# Reading a Nanobody Interface on 4-Coumarate–CoA Ligase

## The starting design and how it sits

The target was 4-coumarate–CoA ligase from Mesangiospermae, a plant enzyme that joins coenzyme A to 4-coumarate; the chain used may be only one domain of it. The binder was a nanobody. All structures and all changes in binding described here were computed, not measured in a laboratory.

Target sequence: MASHGDIGYVDVDDEVFIVDRMKELIKYKGFQVAPAELEALLISHPSIVDAAVISQKDEVAGEVPIAFVVRSDLKLNEVVVKEFISKQVVYYKRLHKVYFVDVIPRSSAGKIIRKDLRARLANSIA

Starting nanobody sequence: QVQLQESGGGVVGPGGSLRLACAFSGRTDSVRIMAWFRQTPGEERDFVAAIVLRSDRTSYGDFVEGRFTITRDNAKNTVNLQMNFLKPEDTADYYCAAVSISPGLSMTFYWGQGTQVTVSS

Backbone model:
């Protein structure tokens, strides 16, 4: 299986992966932010086992990216994760919030079940 | 730089059809996906349809509900959006976008100027 851009090129599988997730684009102040890019960066961190990025409504920006992170080191905190991302992306792709979870819900095909993450977010706030 | 020209917008009654076209040219060697977005005043641009140039794989926004079809003409570097069963809610500025993909799944968007679609009774 070709990598998802890890070796410096973009293959057909990467293109399919991205196009199938175009409806998940996060609309931050007129920019289109791809969850897939941020998820790939998060998973590159040695203390992150799995990650998912979804949009959250924001009064100022329209939407902001938030992350759910499965960590292997309990000392990894939100500030460290935000900083890790912020030094690798342009400002409008920065994470606005990081939640630590035990598991990322996925279908049998391996696709992130974003609806379950949104429900979890709504329950934890309420 | 990528140059994009949209055409085909106009006014149509509910249930009607329109066909949008987008010609793209310039530095297209890194362009992997062509897409349509739409925008109503006061809203952000919303995803409509996309097609992968190399494989013709397509994707659609949920509101499309099978009514629109994105296609391409390889010989003319043109992407079309066939819009059927139009509703007043489809009234918007429709933007063509060219999407370059870089290693790390980074996306760069190049936008056209837009073409207005108005669905009125």
């Amino acid at each position: 299986m070709a990598s998802h851009g890890d070796i410096g090129y973009v293959d057909v599988d990467d293109e399919v992966f991205i196009v199938d997730r175009m409806k998940e684009l996060i609309k931050y102040k007129g920019f289109q932010v791809a969850p897939a890019e941020l998820e790939a960066l998060l998973i590159s961190h040695p203390s992150i086992v799995d990650a998912a990025v979804i949009s959250q409504k924001d009064e100022v920006a329209g939407e902001v990216p938030i992350a759910f992170v499965v960590r292997s080191d309990l000392k990894l905190n939100e500030v460290v994760v935000k900083e890790f991302i912020s030094k690798q992306v342009v400002y409008y792709k920065r994470l606005h919030k990081v939640y630590f979870v035990d598991v990322i819900p996925r279908s049998s095909a391996g696709k992130i079940i974003r609806k379950d993450l949104r429900a979890r977010l709504a329950n934890s706030i309420a | 730089q990528v140059q994009l020209q949209e055409s085909g917008g106009g006014v149509v009654g509910p249930g009607g059809s329109l066909r949008l076209a987008c010609a793209f040219s310039g530095r297209t060697d890194s362009v992997r996906i062509m897409a349509w977005f739409r925008q109503t005043p006061g809203e952000e641009r919303d995803f409509v349809a996309a097609i992968v140039l190399r494989s013709d794989r397509t994707s659609y926004g949920d509101f499309v509900e099978g009514r629109f079809t994105i296609t391409r003409d390889n010989a003319k570097n043109t992407v079309n959006l066939q819009m059927n069963f139009l509703k007043p809610e489809d009234t918007a500025d429709y933007y063509c976008a060219a999407v370059s993909i870089s290693p790390g799944l980074s996306m760069t968007f190049y936008w056209g100027q837009g073409t207005q679609v108005t669905v009125s009774s």

Residues are numbered sequentially along each chain, not by an antibody scheme. In the starting model, the nanobody covered a target surface where apolar residues (V12, V16, F17, I18, V19, M22) were interspersed with acidic ones (D14, E15, D20). Binder residues I33, V52, I101, L105 and M107 lay against the apolar parts, while R32 and R54 formed salt bridges with target E15, and R57 with target D20. At the edge, framework residues F37, E44, R45, D46, F47, D62 and W111 reached target residues including K23, K27 and Q32. This design was the first baseline.

## The CDR3 loop

The first variant carried M to L at position 107. In CDR3, M107 rested against target I18 and M22. The variant scored above the baseline and replaced it. L107 kept I18, exchanged M22 for A34, and nearby F109 gained contact with target L25. Leucine preserves the apolar character this patch seems to suit, though the contacts alone do not show why it was preferred to methionine.

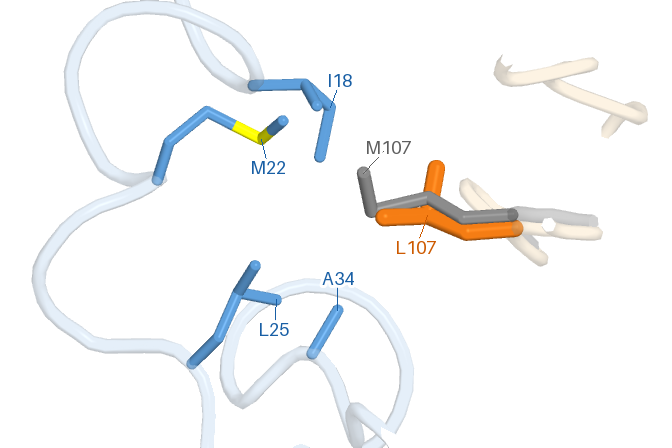
M107L in close-up, with the old side chain in gray, the new one in orange and target residues I18, M22, L25 and A34 in blue. Here and below, any dashes link polar atoms that lie close in one sampled model; a bond that most other predictions lack is treated as absent in the text.

The next variant combined I to N at position 101 with L to I at position 105. I101 touched target V10, E15 and I18; L105 reached H4, D14, F17, I18 and A36. The modelled interaction became far weaker, and the baseline stayed. Neither new residue could be placed reliably. Polar asparagine probably suits the apolar surroundings of position 101 poorly, but the pair was tested together, so the blame cannot be divided.

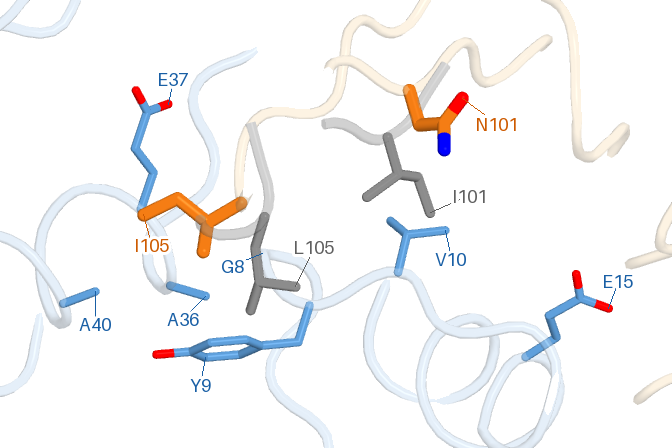
L105I and I101N in close-up, near target residues G8, Y9, V10, E15, A36, E37 and A40.

At position 103 the mutation was P to Y. P103 sat against target G8, towards one end of the covered surface. The variant scored level with the baseline, which was retained. Y103 made only slight contact with target Y9, so the larger aromatic ring appears to have found little to hold.

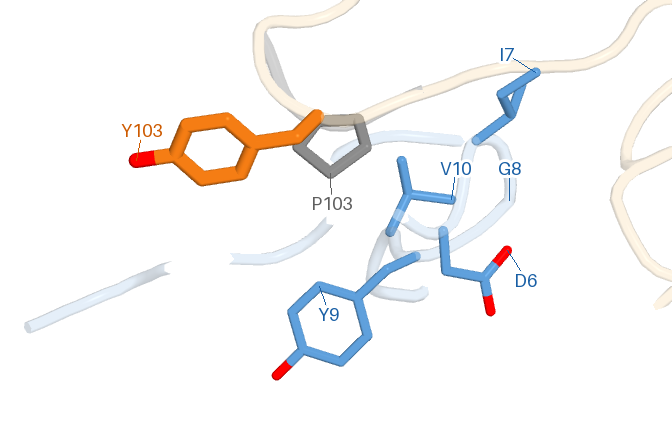
P103Y in close-up, near target residues D6, I7, G8, Y9 and V10.

The same proline, with the same G8 contact, was then changed from P to K. Again the prediction hardly moved, and the baseline stayed. K103 still lay against G8. With proline, tyrosine and lysine all scoring about equally, this position seems undemanding.

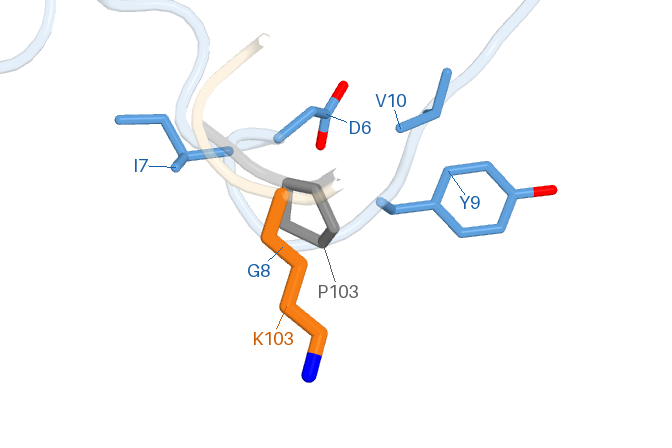
P103K in close-up, near target residues D6, I7, G8, Y9 and V10.

## CDR2 and its apolar neighbours

One variant paired V to E at position 52 with L to R at position 107. V52, in CDR2, touched target E15 and V19; L107 touched I18 and A34. The modelled interface deteriorated severely, and neither mutation was kept. No dependable contacts could be read for either new residue. Both mutations put charge where apolar side chains had been, and E52 would also bring a negative charge towards target E15. Their separate effects remain unknown.

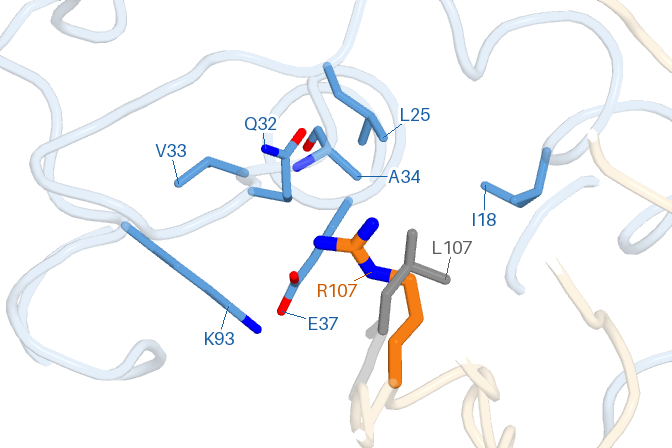
L107R laid onto the earlier design's pose, near target residues I18, L25, Q32, V33, A34, E37 and K93.

Another pair was V to L at position 52 with S to T at position 55. V52 had the contacts just described, while S55 had no lasting contact with the target. The modelled interface improved, and both mutations entered the baseline. L52 kept E15 and V19 and added V16; T55 only grazed V12. Elsewhere, I33 gained M22, E44 gained K29 and R57 packed against D20, while S59 lost its packing on V19. Leucine's extra apolar bulk is a plausible contributor, but the pair shares the credit.

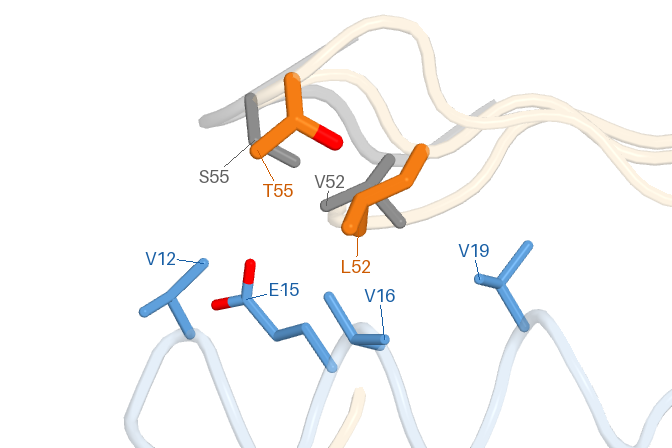
V52L and S55T in close-up, near target residues V12, E15, V16 and V19.

In CDR1, the mutation was A to F at position 35. A35 came only marginally close to target M22. The variant scored far below the baseline, which was left unchanged. F35 had no trustworthy placement; a likely reason is that the space around this small alanine cannot take a bulky ring.

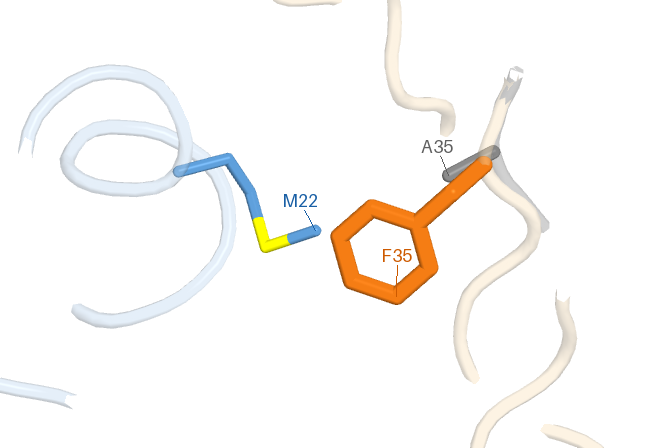
A35F laid onto the earlier design's pose, near target residue M22.

Position 52 was revisited with L to I. L52 touched target E15, V16 and V19. The predicted interaction became far weaker, so L52 stayed. Yet I52 touched the same three residues, and S59 regained packing on V19. The losses lay elsewhere: F37 and A50 no longer touched M22, and R57 no longer packed on V19. Leucine and isoleucine are equally apolar and similar in size, so simple chemistry does not explain the gap.

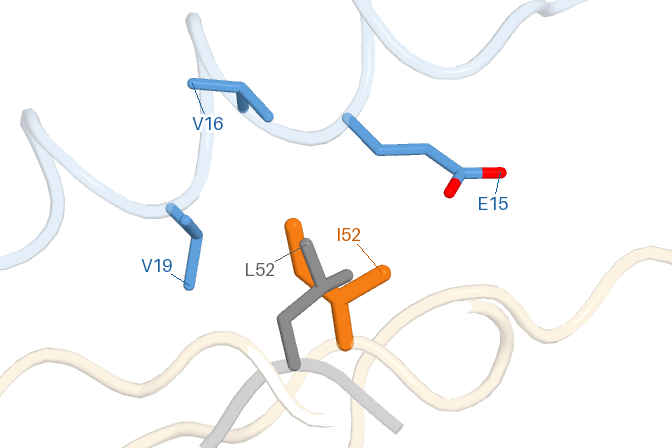
L52I in close-up, near target residues E15, V16 and V19.

## Charge, polarity and size across the loops

Position 105 was next changed from L to D. L105 lay against target G5, D14, F17, I18 and A36. The variant scored far below the baseline, which did not change. D105 could not be positioned with confidence. The negative charge probably fits badly among apolar residues and near acidic D14.

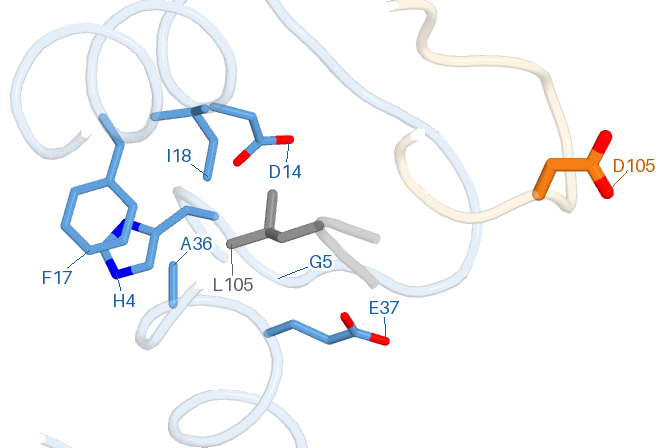
L105D laid onto the earlier design's pose, near target residues H4, G5, D14, F17, I18, A36 and E37.

In CDR2, R was changed to K at position 54. R54 packed on target V12 and formed a salt bridge with E15. The score was essentially unchanged, and R54 was retained. K54 kept V12 but not the salt bridge, and I33 lost M22. Lysine's retained positive charge may have helped to limit the cost.

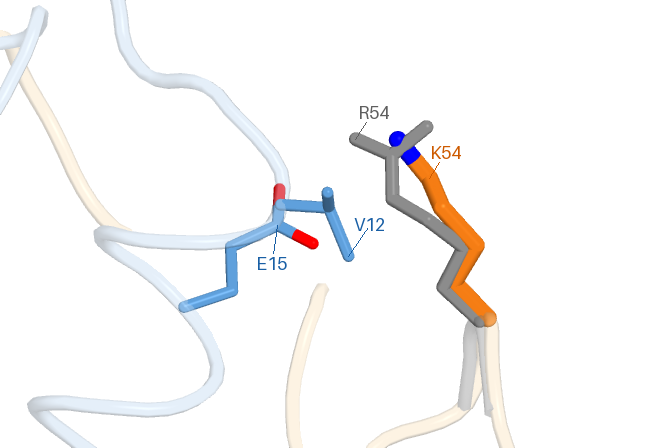
R54K in close-up, near target residues V12 and E15.

A double variant carried V to I at position 99 and G to S at position 104, both in CDR3. V99 slightly touched target M22; G104 came near G5, D6, E37 and A40. The result matched the baseline, which remained in place. I99 packed on M22 and L105 gained E37, but I33 and A50 lost M22, L105 lost F17, and S104 kept only a slight touch on E37. Gains and losses may have offset each other.

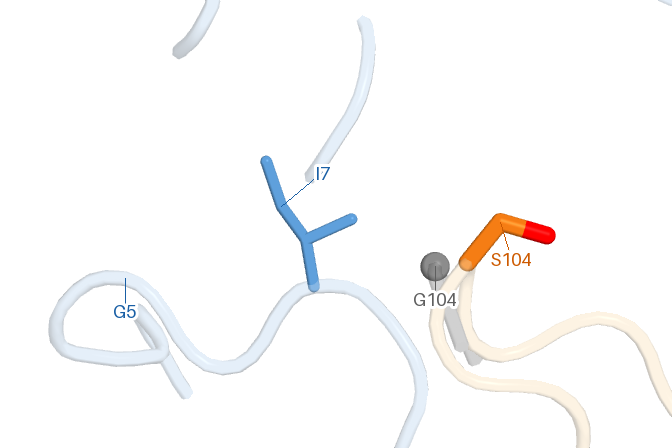
G104S in close-up, near target residues G5 and I7.

Back in CDR2, T to F at position 55 was joined by S to G at position 59. T55 grazed target V12, and the side chain of S59 hydrogen-bonded to the backbone of V19. Overall, the prediction was no better and no worse, so neither mutation was adopted. F55 packed on V12 and V16, while G59, with no side chain to make that hydrogen bond, only skimmed V19. The aromatic gain may have balanced the polar loss.

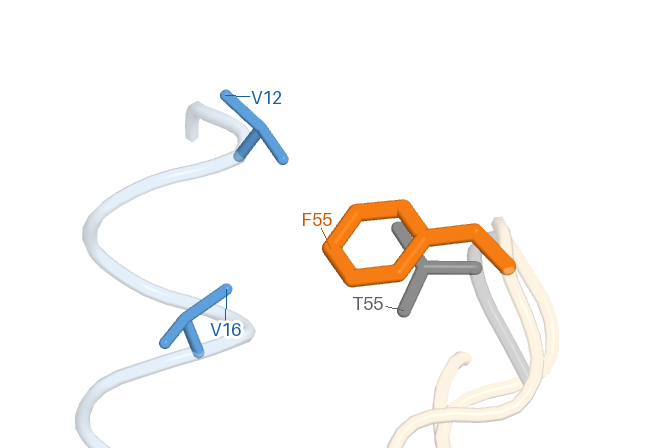
T55F in close-up, near target residues V12 and V16.

The next pair was R to N at position 32 and G to S at position 104. R32, in CDR1, packed on target E15 and formed a salt bridge with it; G104 had the light contacts noted above. The modelled interface deteriorated sharply, and the baseline held. Neither new residue was placed with certainty. Loss of the positive charge facing E15 is the likelier cause, since G104S had been tolerated alongside V99I, but this pair does not prove it.

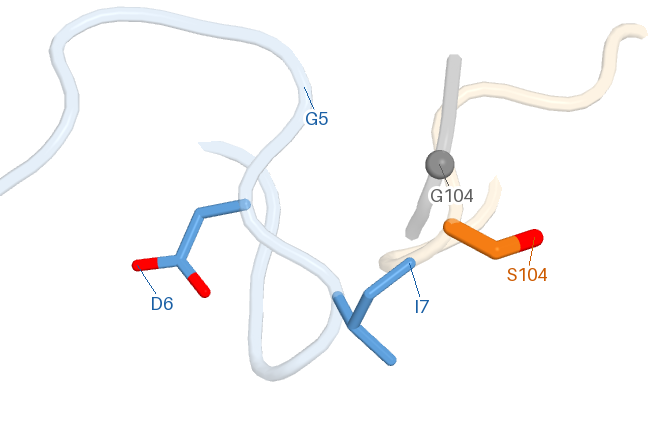
G104S laid onto the earlier design's pose, near target residues G5, D6 and I7.

At position 106 in CDR3, S became Y. S106 hydrogen-bonded to target E37 and K93 in the starting model, but only brushed them in the baseline. The variant scored far lower and was not carried forward. Y106 had no reliable pose; its bulk may simply be too great for the site.

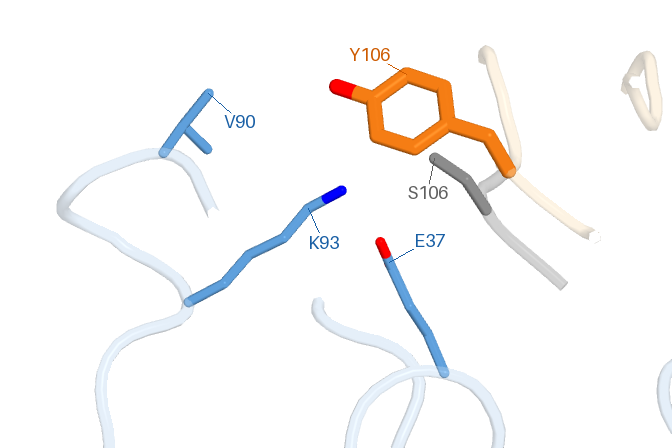
S106Y laid onto the earlier design's pose, near target residues E37, V90 and K93.

The mutation at position 59 was S to Y. S59 held its side-chain hydrogen bond to the backbone of target V19. The modelled interaction became much weaker, and S59 was kept. Contacts for Y59 could not be read with confidence. Size is again a reasonable suspect, given that glycine had been tolerated here alongside T55F.

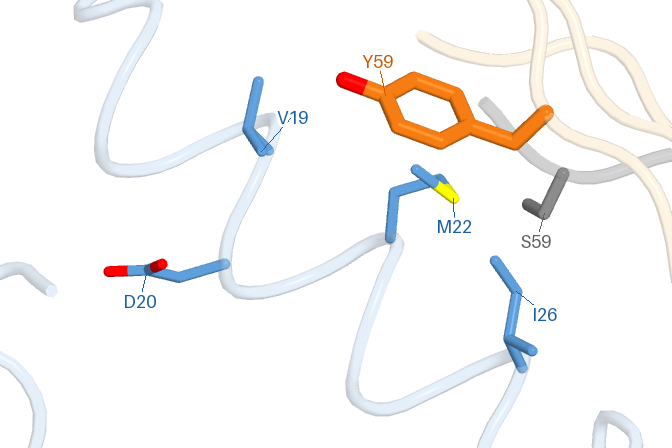
S59Y in close-up, near target residues V19, D20, M22 and I26.

Position 32 was then changed from R to K. R32 still had its packing and salt bridge with target E15. The variant scored about the same as the baseline, which was unchanged. K32 packed on E15 without a recorded salt bridge, and I33 lost M22. A positive charge near E15 may be what matters most here.

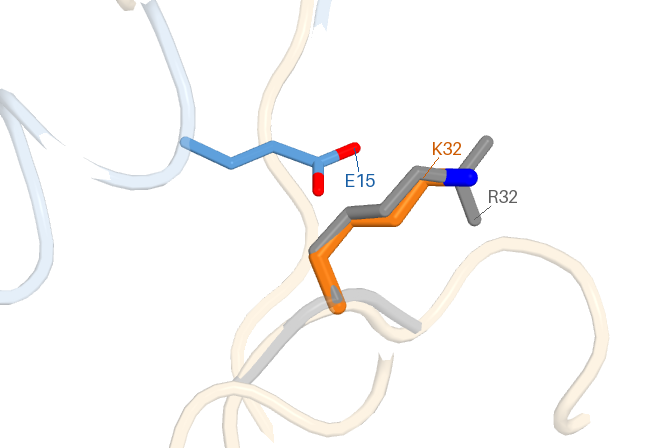
R32K in close-up, near target residue E15.

In CDR1, I was changed to V at position 33. I33 packed on target I18, V19 and M22. The variant scored far below the baseline, and I33 stayed. V33 touched only V19, and R57 lost its packing on V19. The shorter side chain probably fills the patch less well. Loss of M22 alone is a weak explanation, because I33 had also lost it in variants that scored level.

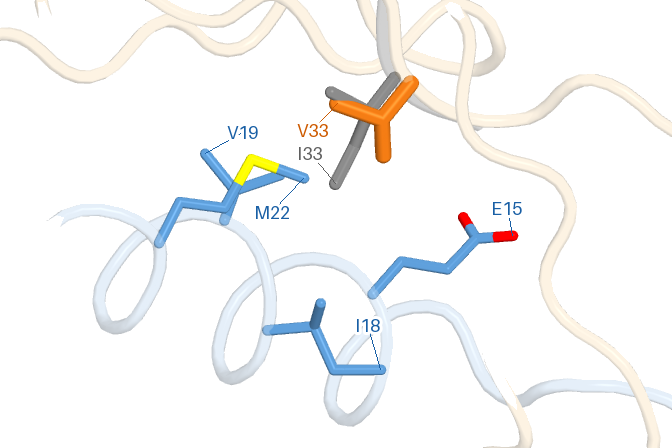
I33V in close-up, near target residues E15, I18, V19 and M22.

## The best design

The best design overall carried M107L, V52L and S55T, and it scored above the starting design.

Final nanobody sequence: QVQLQESGGGVVGPGGSLRLACAFSGRTDSVRIMAWFRQTPGEERDFVAAILLRTDRTSYGDFVEGRFTITRDNAKNTVNLQMNFLKPEDTADYYCAAVSISPGLSLTFYWGQGTQVTVSS

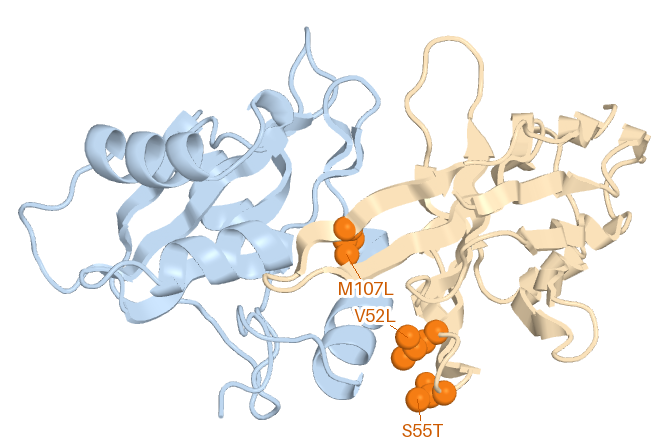
The whole final complex, with the target in pale blue, the binder in pale orange and the side chains that differ from the start as orange spheres.

## What this target wants from a binder

The predictions favor an apolar core flanked by positive charge. Binder positions 33, 52, 105 and 107 face target residues such as F17, I18, V19 and A34. Isoleucine did better than valine at 33, and leucine better than isoleucine at 52. Leucine was preferred to methionine at 107 and to aspartate at 105. Position 101 also appears to want an apolar residue, though its only test was paired.

Around target E15, positions 32 and 54 accepted arginine or lysine; asparagine at 32 coincided with a large predicted loss, but in a pair. Small residues were favored over the aromatic ones tried at 35, 59 and 106. Position 103 was permissive, and 55 seemed so, though phenylalanine there was tested only with S59G.

The main things to avoid are charge within the apolar core, bulky rings at tight positions, and the assumption that similar contacts guarantee a similar score: L52I kept its own contacts and still fell far behind.